Changing a nanobody against a Mesorhizobium DUF4189 protein

The target is a DUF4189 domain-containing protein from Mesorhizobium.

Target sequence: MLCGVNNGFAENLSGKVGDKRYPVQFPMGEKDQCAKTYKQYIAVNNHAAYAQTAIAFPVEAFFCAGAVGSTKVEAEKEALKRCRSLFKRYKMTVAKNCQIYASK

Starting nanobody, numbered sequentially along the chain: QVQLQESGGGLVQAGGSLRLSCAASGRTSDIFATGWYRQAPGKERELVATIFYNGGTLYADSVRGRFTIARDNAKNTVYLQMNSLNPEDTAVYYCNADLGTTVRSGSEQYWGQGTQVTVSS

Backbone model:
Amino acid sequence: MLCGVNNGFAENLSGKVGDKRYPVQFPMGEKDQCAKTYKQYIAVNNHAAYAQTAIAFPVEAFFCAGAVGSTKVEAEKEALKRCRSLFKRYKMTVAKNCQIYASK
Amino acid sequence: QVQLQESGGGLVQAGGSLRLSCAASGRTSDIFATGWYRQAPGKERELVATIFYNGGTLYADSVRGRFTIARDNAKNTVYLQMNSLNPEDTAVYYCNADLGTTVRSGSEQYWGQGTQVTVSS
Repeated sequence: MLCGVNNGFAENLSGKVGDKRYPVQFPMGEKDQCAKTYKQYIAVNNHAAYAQTAIAFPVEAFFCAGAVGSTKVEAEKEALKRCRSLFKRYKMTVAKNCQIYASK
Repeated sequence: QVQLQESGGGLVQAGGSLRLSCAASGRTSDIFATGWYRQAPGKERELVATIFYNGGTLYADSVRGRFTIARDNAKNTVYLQMNSLNPEDTAVYYCNADLGTTVRSGSEQYWGQGTQVTVSS
């Protein structure tokens, strides 16, 4: 019976900036790998989130991640998890650099 | 996907130098980080050095000042210059390409087959 009836239609989120919490800027400008990630966030027709580190901490790396999810909150949780896992992978010591910069 | 081919390993006397190469093919424009890991017998694989897409580098404390990682974008090749080698550097060295994540999928990592470095006393 009943698949997806709860909300009717998913809102078309393709091309939407969503809730932009901080200015989105990249160390290498529009050619930055994270600019590509942000463009993917904009393009998807899903609840999604984009997380990155602040430019003020580009000592060794600038980290970013995107994610989709069943809800905006779930996408935010996944994007943060992905961004923060890069700290562990590359043994970075700065604990709280990743933040949600945009979500929808 | 991404294929990685390491080269440059071998036998060297303590105090000597080697340069490892990691040639990448496939989706190389998507690579977020390329790095070298090493694994000695009976030990866990450890990160040695990484170069990120933006040129940033990281080194394990045990190799800082002795090893240098560099990238030649025209050849899609990352190099590890290893100087002042000592027997504790003996290991299989693996190249890793980290494509990071897309909004639709988690991390994608690719590994080479490894190249042996042996430092004799």

All structures and binding effects here are computed, not measured, and may be mistaken.

The binder's Asn54, in CDR2, rests against target Met28. Is Asn54Thr predicted to be an improvement or a regression over the starting design? An improvement, and it becomes the reference. Threonine only grazes target Pro27, Met28, Val59 and Glu60, while binder Val103 gains contact with target Val44. These light contacts offer no clear explanation.

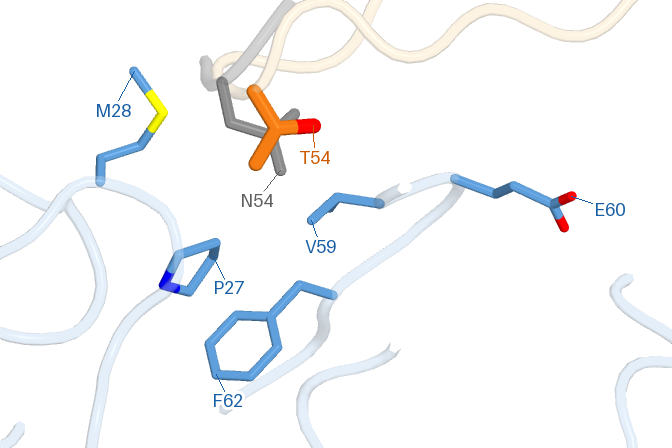
Asn54Thr near target Pro27, Met28, Val59 and Glu60, with the old side chain gray, the new one orange and the target's residues blue. Only one of the repeated predictions is pictured each time, with dashes for its possible hydrogen bonds; the discussion ignores those that don't recur across predictions.

True or false: Thr54Gly, removing that light touch on the target's loops, would cost the binder some predicted binding. True, so threonine stays. Glycine barely reaches target Met28, and its flexibility may loosen CDR2.

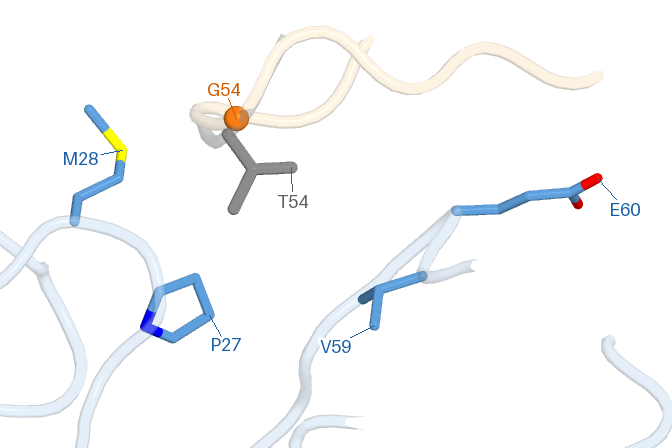
Thr54Gly near target Pro27, Met28, Val59 and Glu60.

In CDR2, Thr50 lies against target Tyr90, while Tyr53 contacts target Met28, Asp32 and Gln33, hydrogen-bonding to Asp32. Suppose Thr50Ile and Tyr53Arg were present. Would the modelled binder be poorer? Yes, and both are dropped. Ile50 still meets Tyr90, but Arg53 loses Asp32. Target Gln33 trades its bonds with the backbone of binder Ser29 and Ile31 for one with binder Leu99. Either substitution could be responsible.

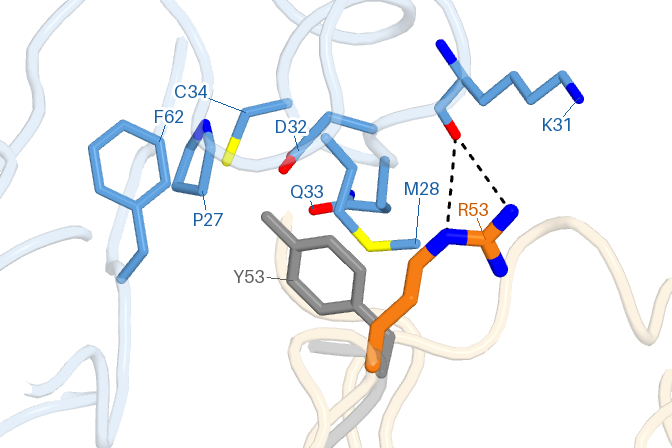
Tyr53Arg near target Met28, Asp32 and Gln33.

The binder's Gly56 skims target Glu60, and Thr101, in CDR3, brushes target Thr37, Gln40 and the Cys64 to Gly66 strand. Do Gly56Ala and Thr101Pro together improve or weaken predicted binding? They improve it, and both join the reference. Ala56 settles against Glu60, and Pro101 against target Ala65, Arg82 and Leu86. Closer packing and a stiffer backbone may help, though this mutant cannot divide the credit.

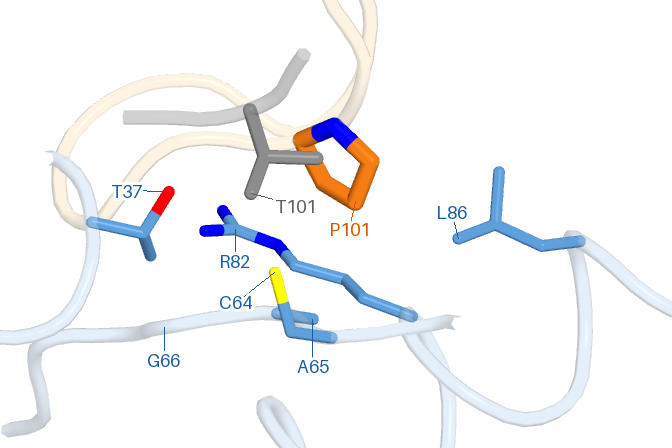
Thr101Pro near target Ala65, Arg82 and Leu86.

The binder's Phe52, in CDR2, nestles against target Ala61, Phe63 and Tyr90. True or false: Phe52Leu would lose some computed binding. True, and phenylalanine stays. Leucine reaches target Met92, but both it and binder Leu47 lose Tyr90, which binder Ala33 now touches. An aromatic ring probably fits better between the target's rings.

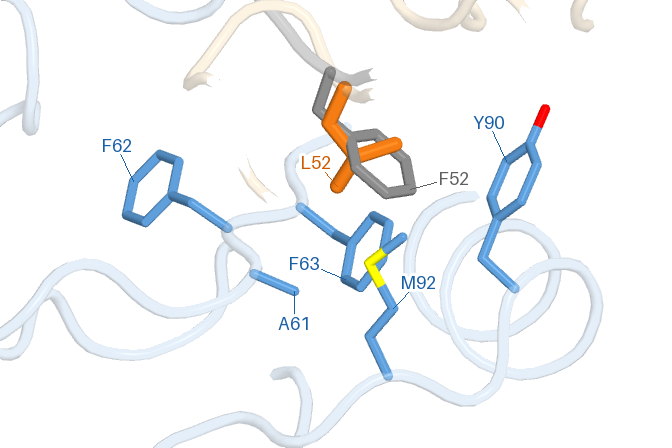
Phe52Leu near target Ala61, Phe63, Tyr90 and Met92.

Ser107, in CDR3, hardly touches target Arg89. With Ser107Asp, would the binder be expected to do worse? No, better, and this becomes the reference. Aspartate forms a salt bridge with Arg89, so pairing opposite charges is the likely benefit. Binder Pro101 also gains a backbone hydrogen bond with target Gly66.

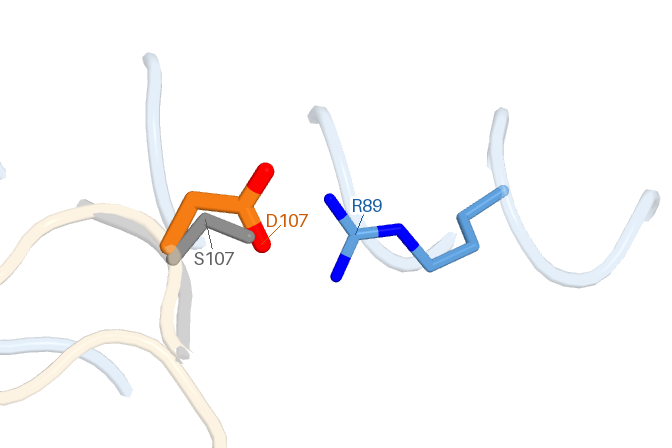
Ser107Asp beside target Arg89.

Besides that bond, Pro101 contacts target Ala65, Arg82 and Leu86, and the backbone of binder Thr102 bonds to Arg82. Is Pro101Thr with Thr102Ile a predicted improvement or a regression? A large regression, and neither is kept. Ile102 holds the Arg82 bond, but Thr101 loses Leu86 and Gly66, suggesting a less well seated CDR3.

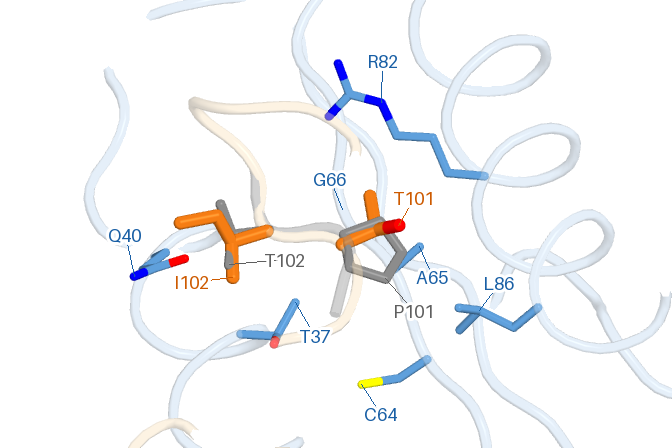
Pro101Thr and Thr102Ile near target Ala65, Gly66, Arg82 and Leu86.

The binder's Arg104 only grazes target Gln40, Val44 and Asn46. True or false: Arg104Tyr with Thr102Ile, at the position bonded to target Arg82, would reduce modelled binding. True, so the reference stands. Tyr104 lies against target Val44 and Val68 and takes over the backbone bond to Arg82, but binder Pro101 loses Arg82 and target Gly66. The rearrangement may cost more than the new packing supplies.

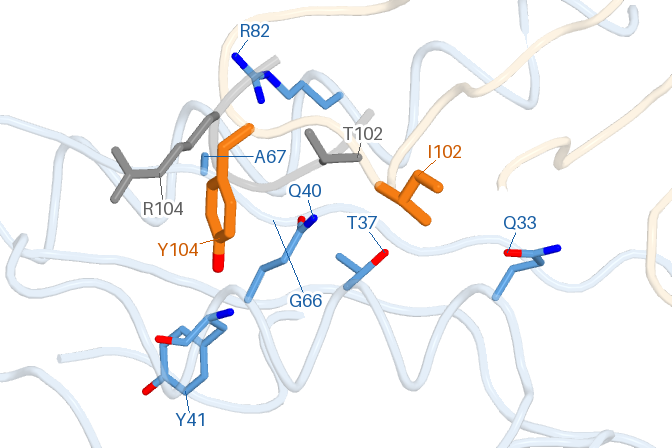
Arg104Tyr and Thr102Ile near target Gln40, Gly66 and Arg82.

In the reference, Phe52 meets target Phe63 and Tyr90, and Gly106, in CDR3, brushes target Arg82. Suppose Phe52Ile and Gly106Ile were present. Would predicted binding be poorer? Yes, much poorer, and both are discarded. Ile106 leans on Arg82, while Ile52 leaves both aromatic partners for target Ala61 and Met92. This echoes the leucine mutant, although replacing the flexible glycine may also hurt.

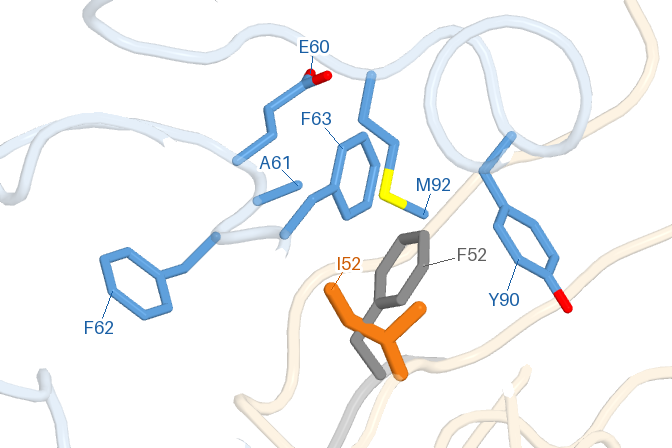
Phe52Ile near target Ala61, Phe63, Tyr90 and Met92.

Phe32, in CDR1, lies against target Phe63 and Leu86, while binder Arg104 still barely meets the target. Do Phe32Arg and Arg104Pro make a computed improvement or a regression? An improvement, and both are carried forward. Arg32 contacts target Gln33 and hydrogen-bonds to target Thr37 and the backbone of Cys64. Pro104 rests on target Val68. Either gain could offset the loss of binder Pro101's bond to target Gly66.

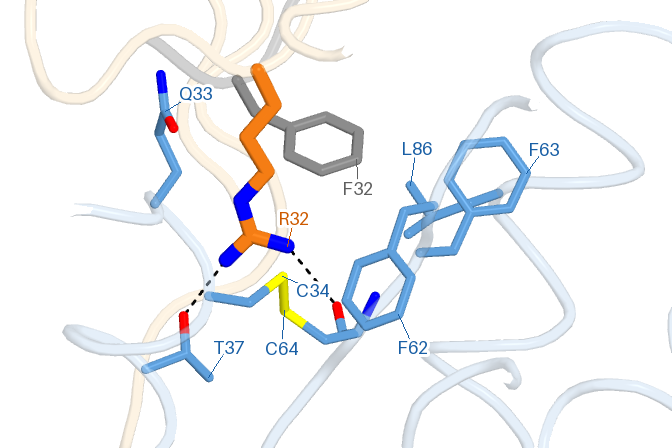
Phe32Arg near target Gln33, Thr37, Phe63 and Cys64.

The binder's Asp107 pairs with target Arg89. True or false: reverting with Asp107Ser would cost predicted binding. True, and aspartate stays. Serine scarcely reaches Arg89 and nothing else shifts, which supports the salt bridge as the reason.

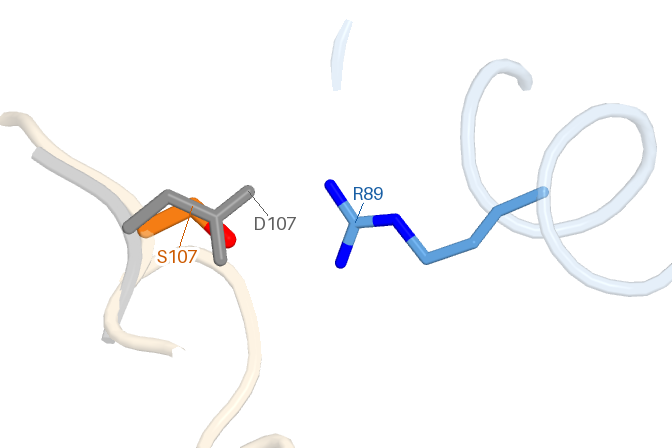
Asp107Ser beside target Arg89.

The binder's Thr102 holds target Arg82 through its backbone. Would Thr102Arg make the modelled binder poorer? No, about as good as before, and the reference is unchanged. The bond survives, plausibly because it does not use the side chain.

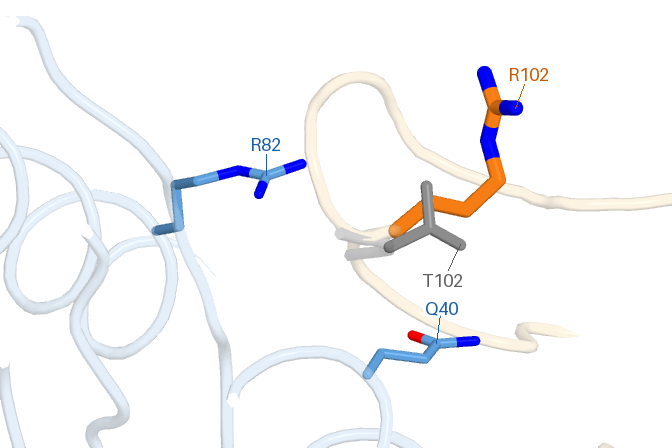
Thr102Arg near target Gln40 and Arg82.

Val103, in CDR3, sits among target Gln40, Val44 and Gly66. Is Val103Gln expected to be an improvement or a regression? A large regression, so valine stays. Glutamine reaches target Tyr41 and bonds to the backbone of target Ala67, but loses Val44. The site seems to prefer a compact nonpolar group, despite the added hydrogen bond.

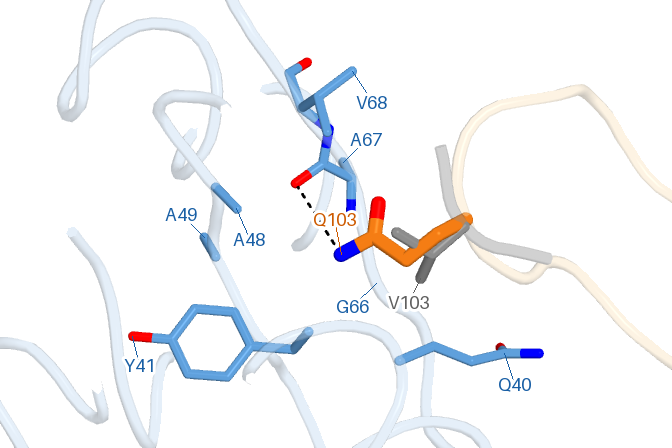
Val103Gln near target Gln40, Tyr41, Gly66 and Ala67.

Asp30, in CDR1, forms a salt bridge with target Lys36, and Ser105, in CDR3, skims target Arg82. True or false: Asp30Gly with Ser105Lys would lower computed binding. True, and neither is adopted. Gly30 gives up the bridge, Lys105 brings positive charge close to Arg82, and binder Glu108 replaces Asp107 in pairing with target Arg89. Both substitutions look electrostatically unfavorable, but their shares are unknown.

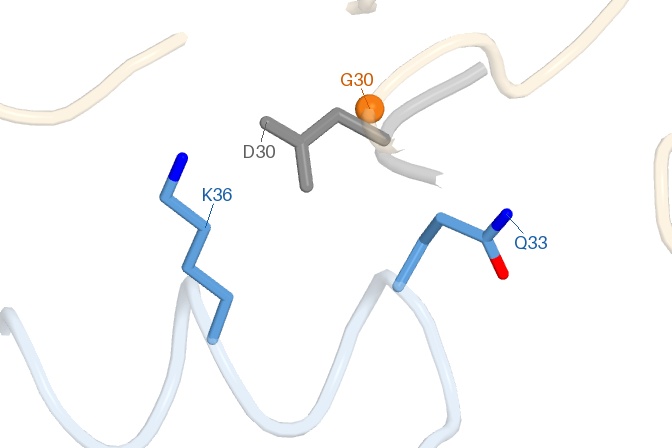
Asp30Gly near target Gln33 and Lys36.

Suppose Ser105Val alone replaced that light contact with target Arg82. Would the predicted binder be poorer? Yes, so serine stays. Valine finds no lasting partner, and binder Pro104 slips off target Val68, as it did in the lysine mutant. A small residue may help preserve the loop's shape.

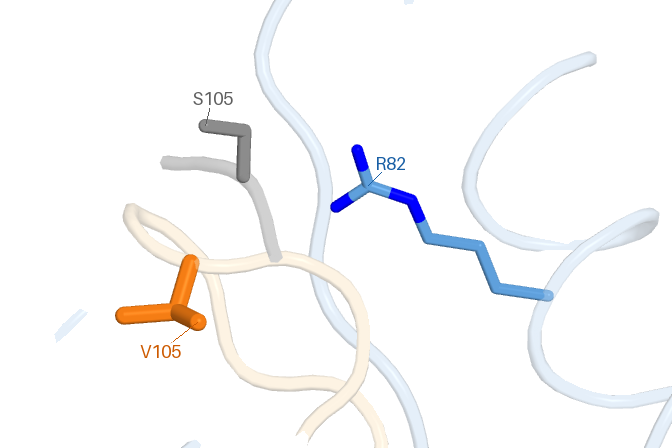
Ser105Val near target Arg82.

The binder's Pro101 fits against target Ala65, Arg82 and Leu86. Is Pro101Thr by itself a modelled improvement or a regression? A large regression, and proline stays. Threonine keeps only Arg82, and binder Arg32 loses its bond to target Cys64. This isolates proline's value, which probably lies in both packing and rigidity.

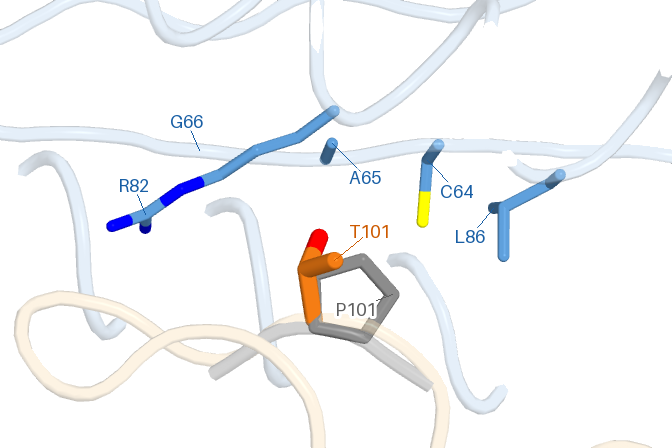
Pro101Thr near target Cys64, Ala65, Arg82 and Leu86.

True or false: Pro101Asp at that same site, with Val103Phe at the site lined by target Gln40, Val44 and Gly66, would cost predicted binding. True, a great deal, and both are dropped. Asp101 forms a salt bridge with target Arg82 and bonds to Gly66, while Phe103 spreads onto target Tyr41, Ala67 and Val68. Yet position 101 loses target Leu86, and binder Thr102 loses its Arg82 bond. Extra contacts apparently cannot make up for the disturbed fit.

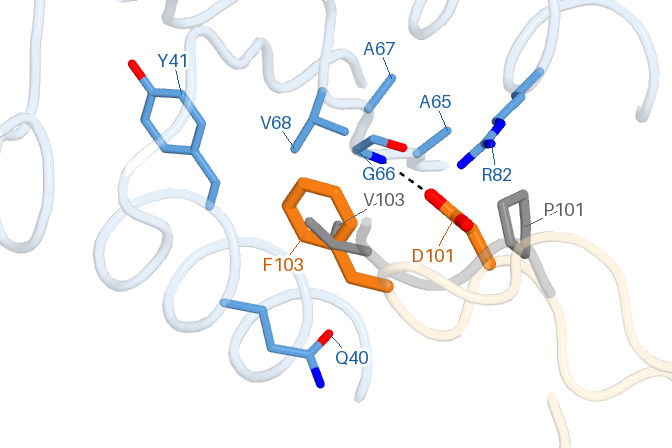
Val103Phe and Pro101Asp near target Tyr41, Gly66, Val68 and Arg82.

Suppose Thr102Leu were present, at the binder position whose backbone holds target Arg82. Would computed binding be poorer? Yes, far poorer, so threonine stays. The bond persists, and although binder Asp30 packs less against target Lys36, that also happened with the harmless arginine. The contacts leave this loss unexplained.

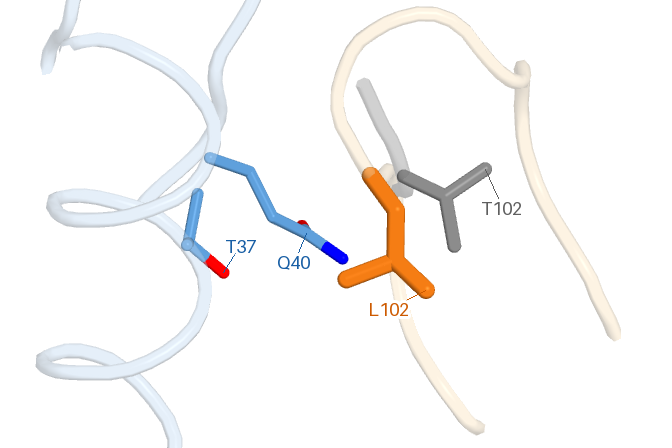
Thr102Leu near target Thr37 and Gln40.

The binder's Phe52 contacts target Ala61, Phe63 and Tyr90, while Thr54 now rests on target Pro27 and bonds to the backbone of target Glu60. Is Phe52Ile with Thr54Phe a predicted improvement or a regression? A large regression, and neither is kept. Phe54 covers target Met28 and Val59 through Phe62 but cannot make threonine's bond, and Ile52 barely reaches Phe63. Either loss could matter.

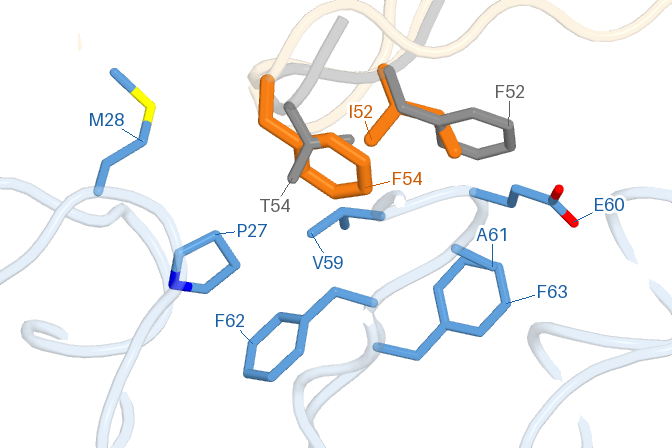
Thr54Phe and Phe52Ile near target Met28, Glu60, Ala61 and Phe63.

The best design overall carries Phe32Arg, Asn54Thr, Gly56Ala, Thr101Pro, Arg104Pro and Ser107Asp. It is predicted to bind far better than the start, with a confidently modelled interface.

Final sequence: QVQLQESGGGLVQAGGSLRLSCAASGRTSDIRATGWYRQAPGKERELVATIFYTGATLYADSVRGRFTIARDNAKNTVYLQMNSLNPEDTAVYYCNADLGPTVPSGDEQYWGQGTQVTVSS

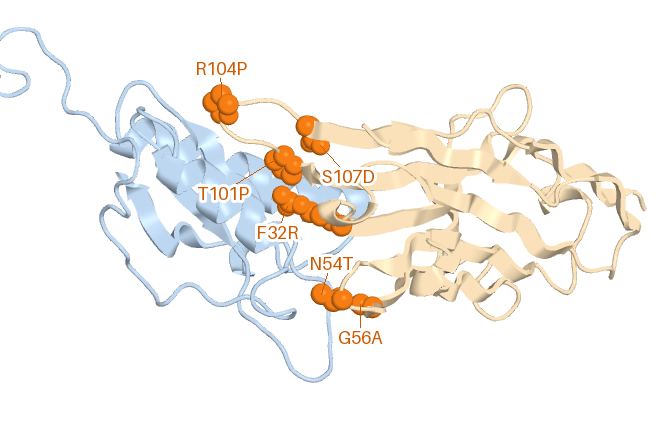
The whole final complex, with the target pale blue, the binder pale orange and the side chains that differ from the start shown as orange spheres.

Against this target, the predictions favor a compact, well fitted CDR3: proline at 101 against target Ala65, Arg82 and Leu86, valine at 103 among target Gln40, Val44 and Gly66, and an acid at 107 facing target Arg89. In CDR2 they favor an aromatic ring at 52, between target Phe63 and Tyr90, and threonine at 54. Binder Arg32, Ala56 and Pro104 arrived in favorable pairs, so their separate worth is uncertain, as is that of Asp30 and Tyr53, which were only replaced in pairs.

The predictions disfavor aliphatic replacements at binder position 52, glycine at 54, glutamine at 103 and valine at 105, and possibly positive charge at 105, beside target Arg82. Position 102 tolerates threonine or arginine, while every mutant with leucine or isoleucine there fares worse. Throughout, preserving the fit of these positions appears to count for more than adding contacts.